# Tuning a nanobody against Mucispirillum VirB7

The surface this nanobody covers on VirB7, a putative type IV secretion system lipoprotein from Mucispirillum, is a patch of beta strand, the neighbouring loops and the start of a helix. It is largely nonpolar and rich in glycine, but also presents a glutamate and an arginine. Every structure and binding outcome here comes from computation, with nothing measured at the bench.

Target sequence: MKKIILLILILFTVSACQSRMDVTDELKKTDGKIYHLTAPYKNTEITITFSGNRFSGFAGVNNYFGNIEINDNKIVITDIGRTRMGGPANIMKIEEDYIKSLQASNKLSVSNKELRIGDLKFIEK

Starting nanobody: QVQLVESGGGLVQAGGSLRLACIASGRTSSIYLMAWFRQAPGKEREFVAAIKWSNGYAYYGESVKGRFTISRDNAKNTVYLQMNRLKPEDTAVYFCAAALELAPGPFLAENFDFWGQGTQVTVSS

Predicted starting complex, target first:
Amino acid sequence: MKKIILLILILFTVSACQSRMDVTDELKKTDGKIYHLTAPYKNTEITITFSGNRFSGFAGVNNYFGNIEINDNKIVITDIGRTRMGGPANIMKIEEDYIKSLQASNKLSVSNKELRIGDLKFIEK
Amino acid sequence: QVQLVESGGGLVQAGGSLRLACIASGRTSSIYLMAWFRQAPGKEREFVAAIKWSNGYAYYGESVKGRFTISRDNAKNTVYLQMNRLKPEDTAVYFCAAALELAPGPFLAENFDFWGQGTQVTVSS
């Protein structure tokens, strides 16, 4: 009985240590790399790059930029600035939808060369 | 590999119009993007307009959208910049530029591979 309880405690502690993802460490993996959007909007020119907690990129017509805050192991994006260039209406609509999705995201992860921000998927190139 | 020659610059009164032309020669089938940039004395080079070679999609800087129109004549390998409602602030040397890369924006001067020598546009009040 005493040996069985000790084995259960060891297994519980090992499992707890393996279950955590640190969003700060995930963000560090992105630093200085250029990520190209692959989903959900296909065949776009949309990119994102991080430098520390700052991000910038191309949203289809305009350049954009902002900051990520991390709170309770989740990302928070409060404001996104953009240039005010003109372009084709269909690309402007995709840009708007992308920016809204990015700003609403609360998760960030990196696996191999794939970056995920909420429902947005990117590949490093 | 690609040569660019601008024409159509000159002196015009405020509220007037000018049409710039840029004739491309050499390996023009390799061009992805043609653009106009401008540089006023003491200022950095500014993006004006761009056109994608394959589909004719046009992009405009904030200060010129609604006043300037970029277009292409496929048969002549020529790009035009129709400049309407000109202002003294439009006074600059205008440069034609070409990019061979598939790279999307941003529309930075450093992303363009070939440049013309420029044509002066002067808008008097």
């Amino acid at each position: 009985m005493k040996k069985i309880i000790l084995l259960i405690l060891i297994l519980f502690t090992v499992s707890a240590c393996q279950s955590r993802m640190d969003v700060t460490d995930e963000l560090k993996k992105t630093d200085g790399k250029i990520y190209h959007l692959t989903a959900p909007y296909k065949n776009t020119e949309i990119t994102i790059t991080f430098s520390g907690n700052r991000f910038s990129g191309f949203a289809g017509v305009n350049n954009y930029f902002g900051n990520i805050e991390i709170n309770d192991n989740k990302i928070v994006i409060t404001d996104i600035g953009r240039t005010r260039m003109g372009g084709p209406a269909n690309i402007m609509k995709i840009e708007e939808d992308y920016i809204k999705s990015l700003q609403a995201s609360n998760k960030l992860s990196v696996s191999n060369k794939e970056l995920r921000i909420g429902d947005l998927k990117f590949i490093e190139k | 590999q690609v040569q660019l020659v601008e024409s159509g610059g000159g002196l015009v009164q405020a509220g007037g119009s000018l049409r710039l032309a840029c004739i491309a020669s050499g390996r023009t089938s390799s061009i992805y993007l043609m653009a106009w940039f401008r540089q006023a004395p003491g200022k950095e080079r500014e993006f004006v307009a761009a056109i994608k070679w394959s589909n004719g999609y046009a992009y405009y800087g904030e200060s010129v959208k609604g006043r300037f129109t970029i277009s292409r004549d496929n048969a002549k390998n020529t790009v035009y910049l129709q400049m309407n409602r000109l202002k003294p602030e439009d006074t600059a040397v205008y440069f034609c530029a070409a990019a061979l890369e598939l790279a999307p924006g941003p529309f930075l001067a450093e992303n363009f591979d070939f440049w013309g020598q420029g044509t002066q546009v002067t808008v008097s009040s």

Numbering is sequential along each chain, with no antibody scheme applied.

In the starting model, the binder's CDR2 lays Tyr57 against target Pro88 and Ile91, and Tyr59 against target Val61 and Pro88, while its Lys52 forms a salt bridge with target Glu45. In CDR3, Pro106 and Phe107 rest on target Phe58, and Phe107 also reaches target Met85.

The framework takes part too. Binder Phe47 sits against target Met85, and Tyr60 makes a backbone-to-backbone hydrogen bond with target Gly86. Binder Glu62 pairs with the charge of target Arg84, whose backbone is hydrogen-bonded to binder Lys65.

Each variant is built on and compared with the incumbent, meaning the best design so far. All changes are in the binder.

## 1. Tyr57 to Trp and Pro104 to Tyr

Set against the starting design, this variant is predicted to bind far worse. Tyr57 lies on target Pro88 and Ile91, while Pro104 has no consistent contact. With both replaced, the nanobody cannot be placed reliably. The larger indole may fit poorly, or CDR3 may miss the rigidity of proline, but the two effects cannot be separated. Neither change is kept.

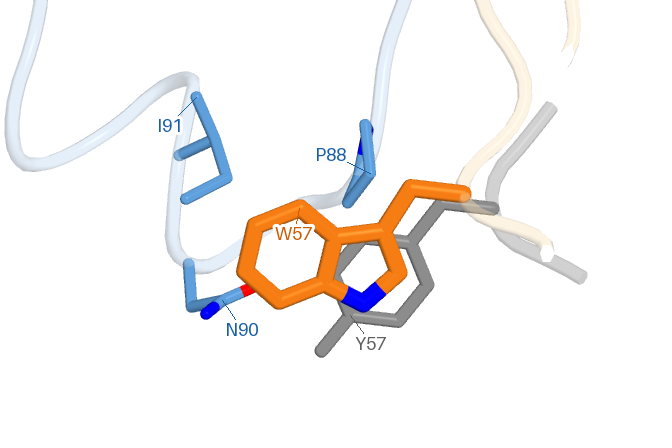
Tyr57 to Trp beside target Pro88, Asn90 and Ile91, with the old side chain gray, the new one orange and target residues blue. Throughout, dashed lines are the polar contacts of just the one model drawn; the description keeps to bonds found in a majority of the models.

## 2. Tyr57 to Arg

The Arg57 variant is expected to associate far less readily than the incumbent. No dependable binding mode remains, and this time a single change is responsible. Target Pro88 and Ile91 offer a nonpolar surface that probably suits a flat ring much better than a flexible, charged chain. Tyr57 stays.

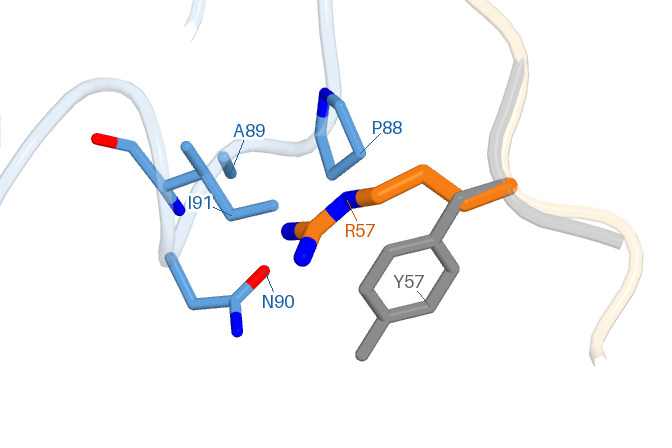
Tyr57 to Arg near target Pro88, Ala89, Asn90 and Ile91, with the variant overlaid on the earlier design's pose.

## 3. Gly105 to Trp and Phe107 to Leu

All told, this variant binds much more weakly in the prediction. Gly105 has no steady partner, whereas Phe107 spans target Phe58 and Met85. The variant's placement is uncertain, so its contacts cannot be read. Leucine may cover too little of that greasy patch, or tryptophan may crowd the loop. Both are dropped.

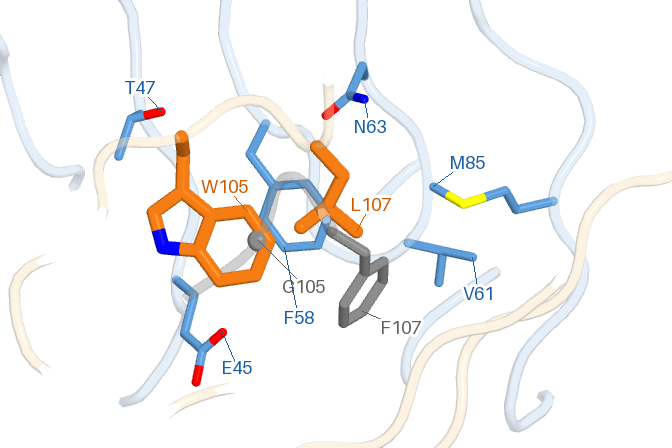
Gly105 to Trp and Phe107 to Leu among target Glu45, Thr47, Phe58, Val61, Asn63 and Met85.

## 4. Leu108 to Pro

For the Pro108 variant, predicted binding deteriorates sharply. Leu108 makes no lasting contact with the target, so lost contacts do not explain why the model finds no settled complex. Proline restricts the backbone and removes an amide hydrogen, which could distort CDR3 right beside Phe107. The starting design remains the incumbent.

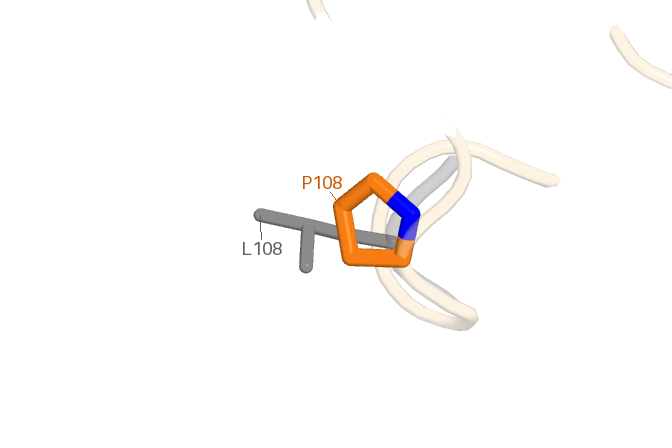
Leu108 to Pro, with no target residue close enough to be drawn.

## 5. Tyr32 to Lys and Pro106 to Arg

Compared with the incumbent, this variant's computed binding is better. Position 32, in CDR1, has no regular contact as either residue. At 106, proline only leans on target Phe58. Arginine keeps that contact, adds a salt bridge to target Glu45 and hydrogen-bonds through its backbone to target Asn63.

The chemistry fits, since a long side chain can lie along an aromatic ring and still deliver its charge to a carboxylate. That suggests Arg106 matters more, though this pair alone cannot prove it. Both changes are carried forward.

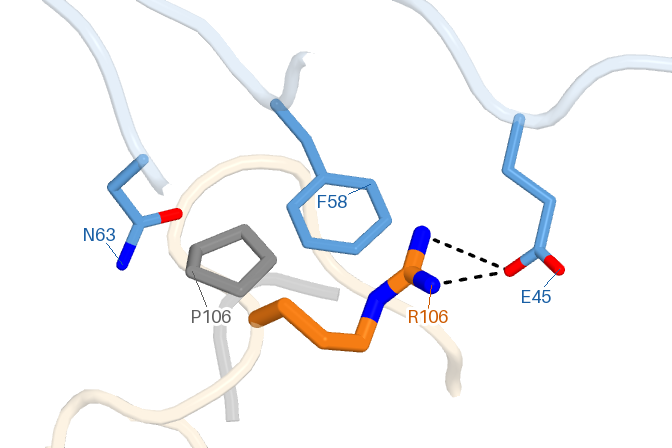
Pro106 to Arg with target Glu45, Phe58 and Asn63.

## 6. Tyr59 to Arg and Pro104 to Ala

This variant is predicted to associate much less readily than the new incumbent. There, Tyr59 covers target Val61 and Pro88, and Pro104 now rests against target Ile34. The variant gives up both rings and has no trustworthy position on the target. Either loss of nonpolar packing could be responsible, and neither change is retained.

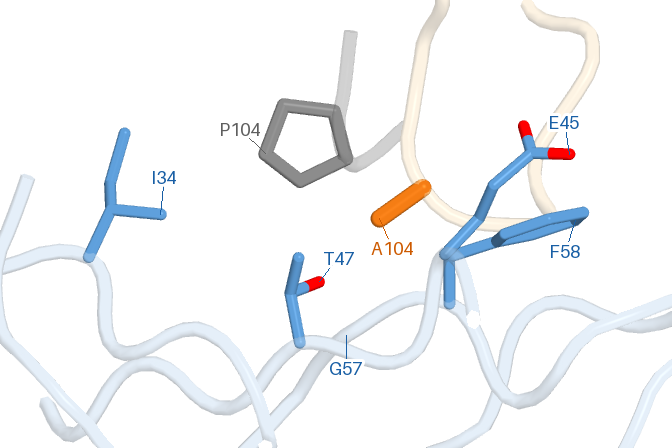
Pro104 to Ala near target Ile34, Glu45, Thr47, Gly57 and Phe58, with the variant superimposed on the earlier design's pose.

## 7. Tyr57 to His and Tyr59 to Thr

Taken together, these changes greatly weaken modelled binding. The two tyrosines share target Pro88 and extend to Ile91 and Val61 respectively. Histidine is smaller and more polar, and threonine is much shorter, so the pair probably leaves this surface poorly covered. No clear binding mode emerges, and the tyrosines remain.

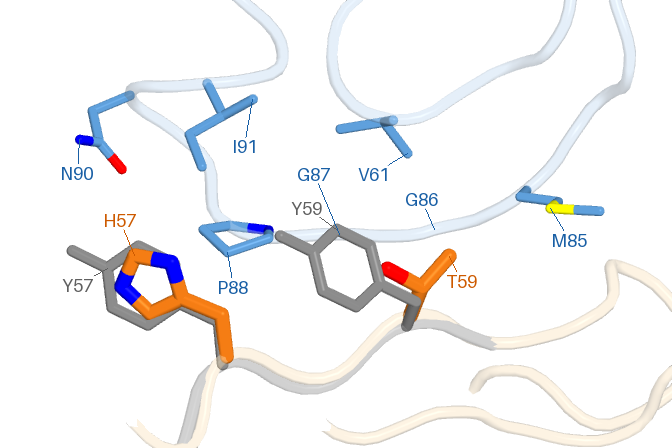
Tyr57 to His and Tyr59 to Thr near target Val61, Pro88 and Ile91, shown on the earlier design's pose.

## 8. Arg106 to Pro

With proline back at 106, predicted binding falls steeply. The salt bridge to target Glu45, the packing on Phe58 and the backbone hydrogen bond to Asn63 all go, leaving only packing against Asn63. Because Lys32 is still present, this variant isolates the value of Arg106 in the incumbent. Arginine is kept.

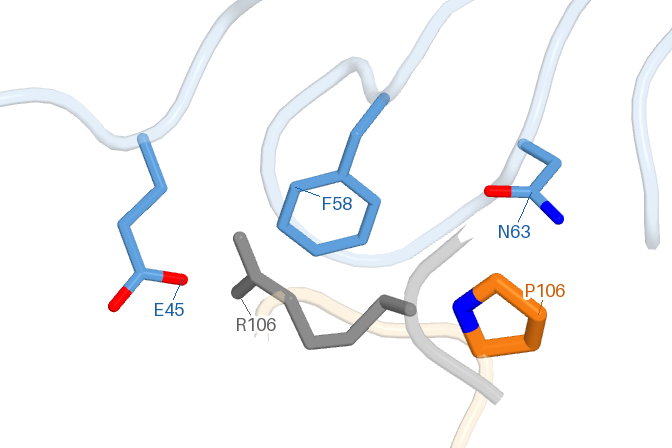
Arg106 to Pro with target Glu45, Phe58 and Asn63.

## 9. Arg106 to Gly

Judged against the incumbent, the Gly106 variant is predicted to bind worse. Glycine cannot form the salt bridge and only grazes target Phe58 and Asn63. Its neighbours loosen too: binder Pro104 leaves target Ile34, and binder Phe107 leaves target Phe58.

The arginine side chain therefore seems to help seat the whole loop. The predicted penalty is milder than with proline, perhaps because glycine leaves the backbone free to adjust. Arg106 stays.

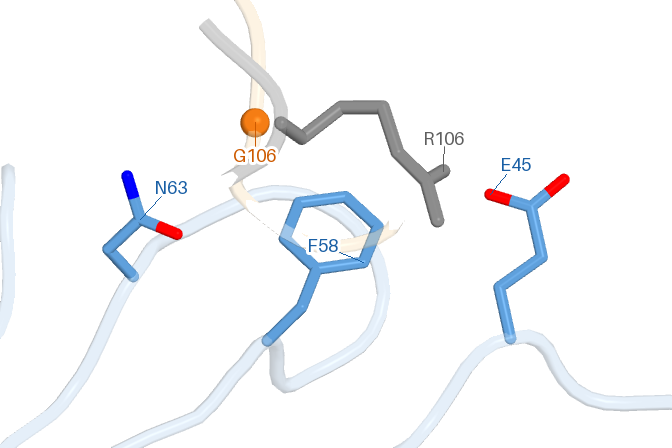
Arg106 to Gly with target Glu45, Phe58 and Asn63.

## 10. Leu102 to Phe and Phe107 to His

The model has this variant associating far less readily than the incumbent. Position 102 only brushes target Glu45 with either side chain. His107 keeps contact with target Met85 and gains packing and a hydrogen bond with Asn63, but loses Phe58. Binder Pro104 also slips off target Ile34.

A new polar contact apparently fails to make up for the lost hydrophobic ones, although Phe102 may share the blame. Both changes are discarded.

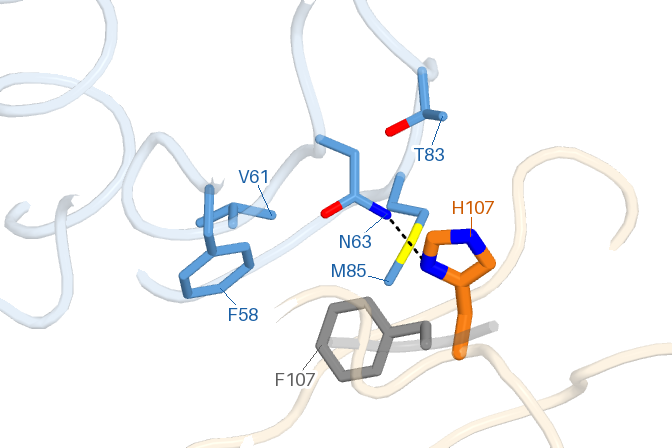
Phe107 to His among target Phe58, Val61, Asn63, Thr83 and Met85.

## 11. Gly105 to Ile

Overall, the Ile105 variant binds more strongly in the prediction. Glycine hardly reaches target Asn63, whereas isoleucine lies across Ser56, Gly57 and Asn63. Next door, binder Pro104 gains packing and a backbone hydrogen bond with target Thr47, plus a backbone-to-backbone hydrogen bond with target Phe58.

Target Gly57 has no side chain, which plausibly leaves room for a compact, branched group. Isoleucine may also steady the loop against the strand. The earlier tryptophan here came with a second change, so it sets no firm size limit. This variant becomes the incumbent.

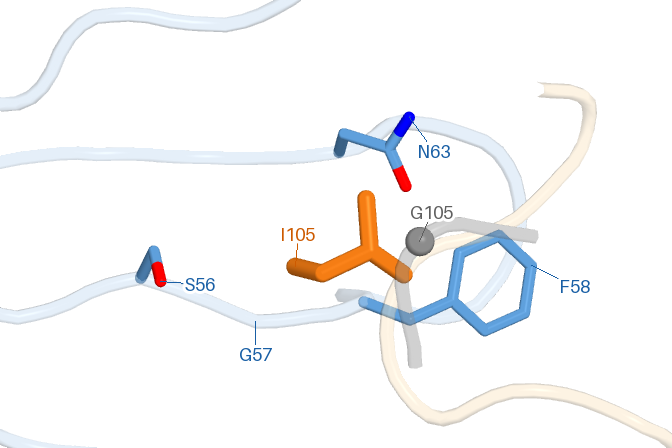
Gly105 to Ile with target Ser56, Gly57, Phe58 and Asn63.

## 12. Lys52 to Ile

For the Ile52 variant, binding is expected to deteriorate badly. Lys52 both lies against target Glu45 and pairs with its charge. Isoleucine is shorter and uncharged, and with it the model cannot settle on a complex. Glu45 seems to need this lysine even with Arg106 available, so Lys52 is retained.

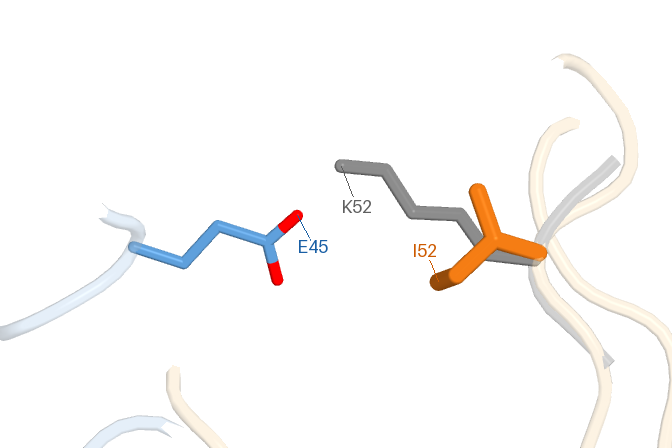
Lys52 to Ile beside target Glu45, with the variant overlaid on the earlier design's pose.

## 13. Tyr59 to His and Arg106 to Gly

Measured against the incumbent in the calculation, this variant is predicted to bind far worse. It replaces the ring covering target Val61 and Pro88 and removes the arginine that engages Glu45, Phe58 and Asn63. No convincing placement results. Gly106 already carried a penalty alone, so the share due to histidine is unknown. Neither goes forward.

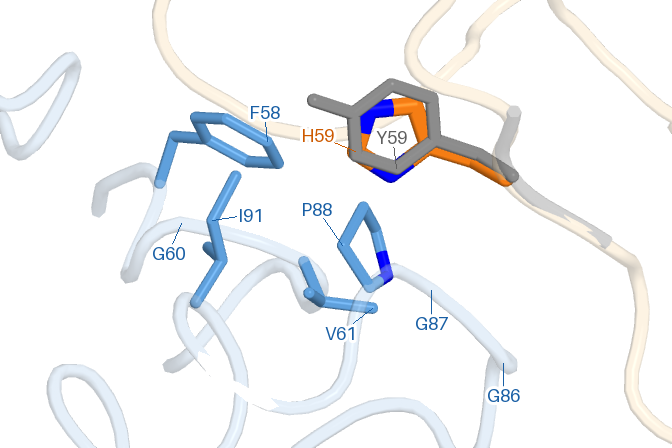
Tyr59 to His near target Gly60, Val61, Pro88 and Ile91, shown on the earlier design's pose.

## 14. Tyr59 to Thr

The Thr59 variant is computed to associate much less readily than the incumbent. Even with Tyr57 intact, this one change leaves the complex poorly defined. Threonine is probably too short to bridge target Val61 and Pro88 as the tyrosine ring does. Tyr59 stays.

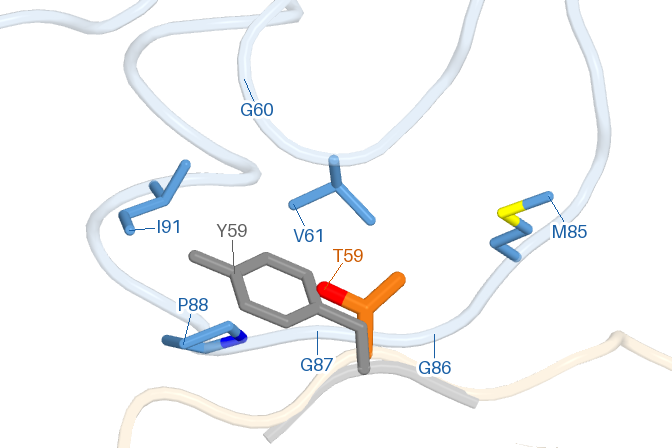
Tyr59 to Thr near target Val61, Gly86, Gly87 and Pro88, with the variant superimposed on the earlier design's pose.

## 15. Tyr59 to Gln

On balance, the Gln59 variant is predicted to bind far more weakly. Glutamine hydrogen-bonds to the backbone of target Gly60 but gives up the packing on Val61 and Pro88. Other contacts go with it: binder Lys65 loses its hydrogen bond to target Arg84, Ile105 leaves target Ser56, and Arg106 no longer packs against target Glu45.

With the other replacements at 59, this suggests that a broad aromatic face here helps position the entire nanobody. The change is not kept.

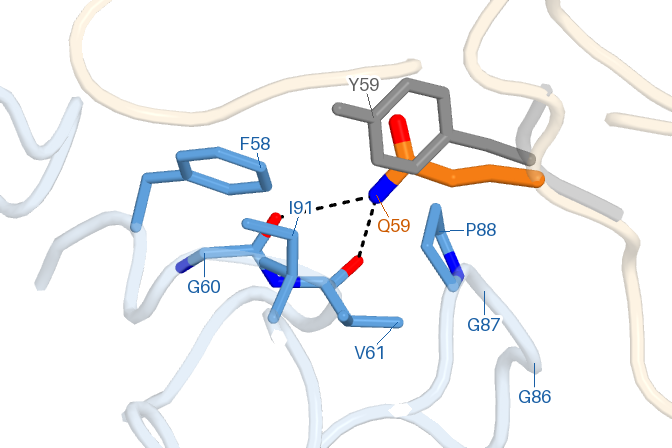
Tyr59 to Gln among target Phe58, Gly60, Val61 and Pro88.

## What this target wants

The best design overall is variant 11, carrying Tyr32 to Lys, Gly105 to Ile and Pro106 to Arg. It is predicted to bind far better than the start, and its interface is modelled with confidence.

Final nanobody: QVQLVESGGGLVQAGGSLRLACIASGRTSSIKLMAWFRQAPGKEREFVAAIKWSNGYAYYGESVKGRFTISRDNAKNTVYLQMNRLKPEDTAVYFCAAALELAPIRFLAENFDFWGQGTQVTVSS

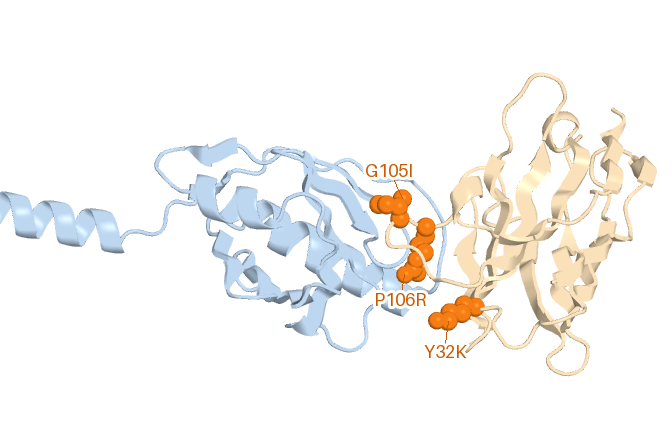
The whole final complex, with the target pale blue, the binder pale orange and the side chains that differ from the start as orange spheres.

The predictions favor tyrosines at binder positions 57 and 59 over target Val61, Pro88 and Ile91, and long, positive side chains at 52 and 106 for target Glu45. In CDR3 they also favor a branched hydrophobe at 105 against target Ser56, Gly57 and Asn63.

Binder Phe107, on target Phe58 and Met85, and Pro104, on target Ile34 and Thr47, look worth keeping, though neither was changed alone. The framework contacts with the target's Arg84 to Gly86 loop go untested, and Lys32 has no demonstrated benefit.

The predictions argue against shrinking or charging the tyrosines, removing either partner of target Glu45, and putting proline at 106 or 108. They also disfavor trading aromatic packing for a lone hydrogen bond.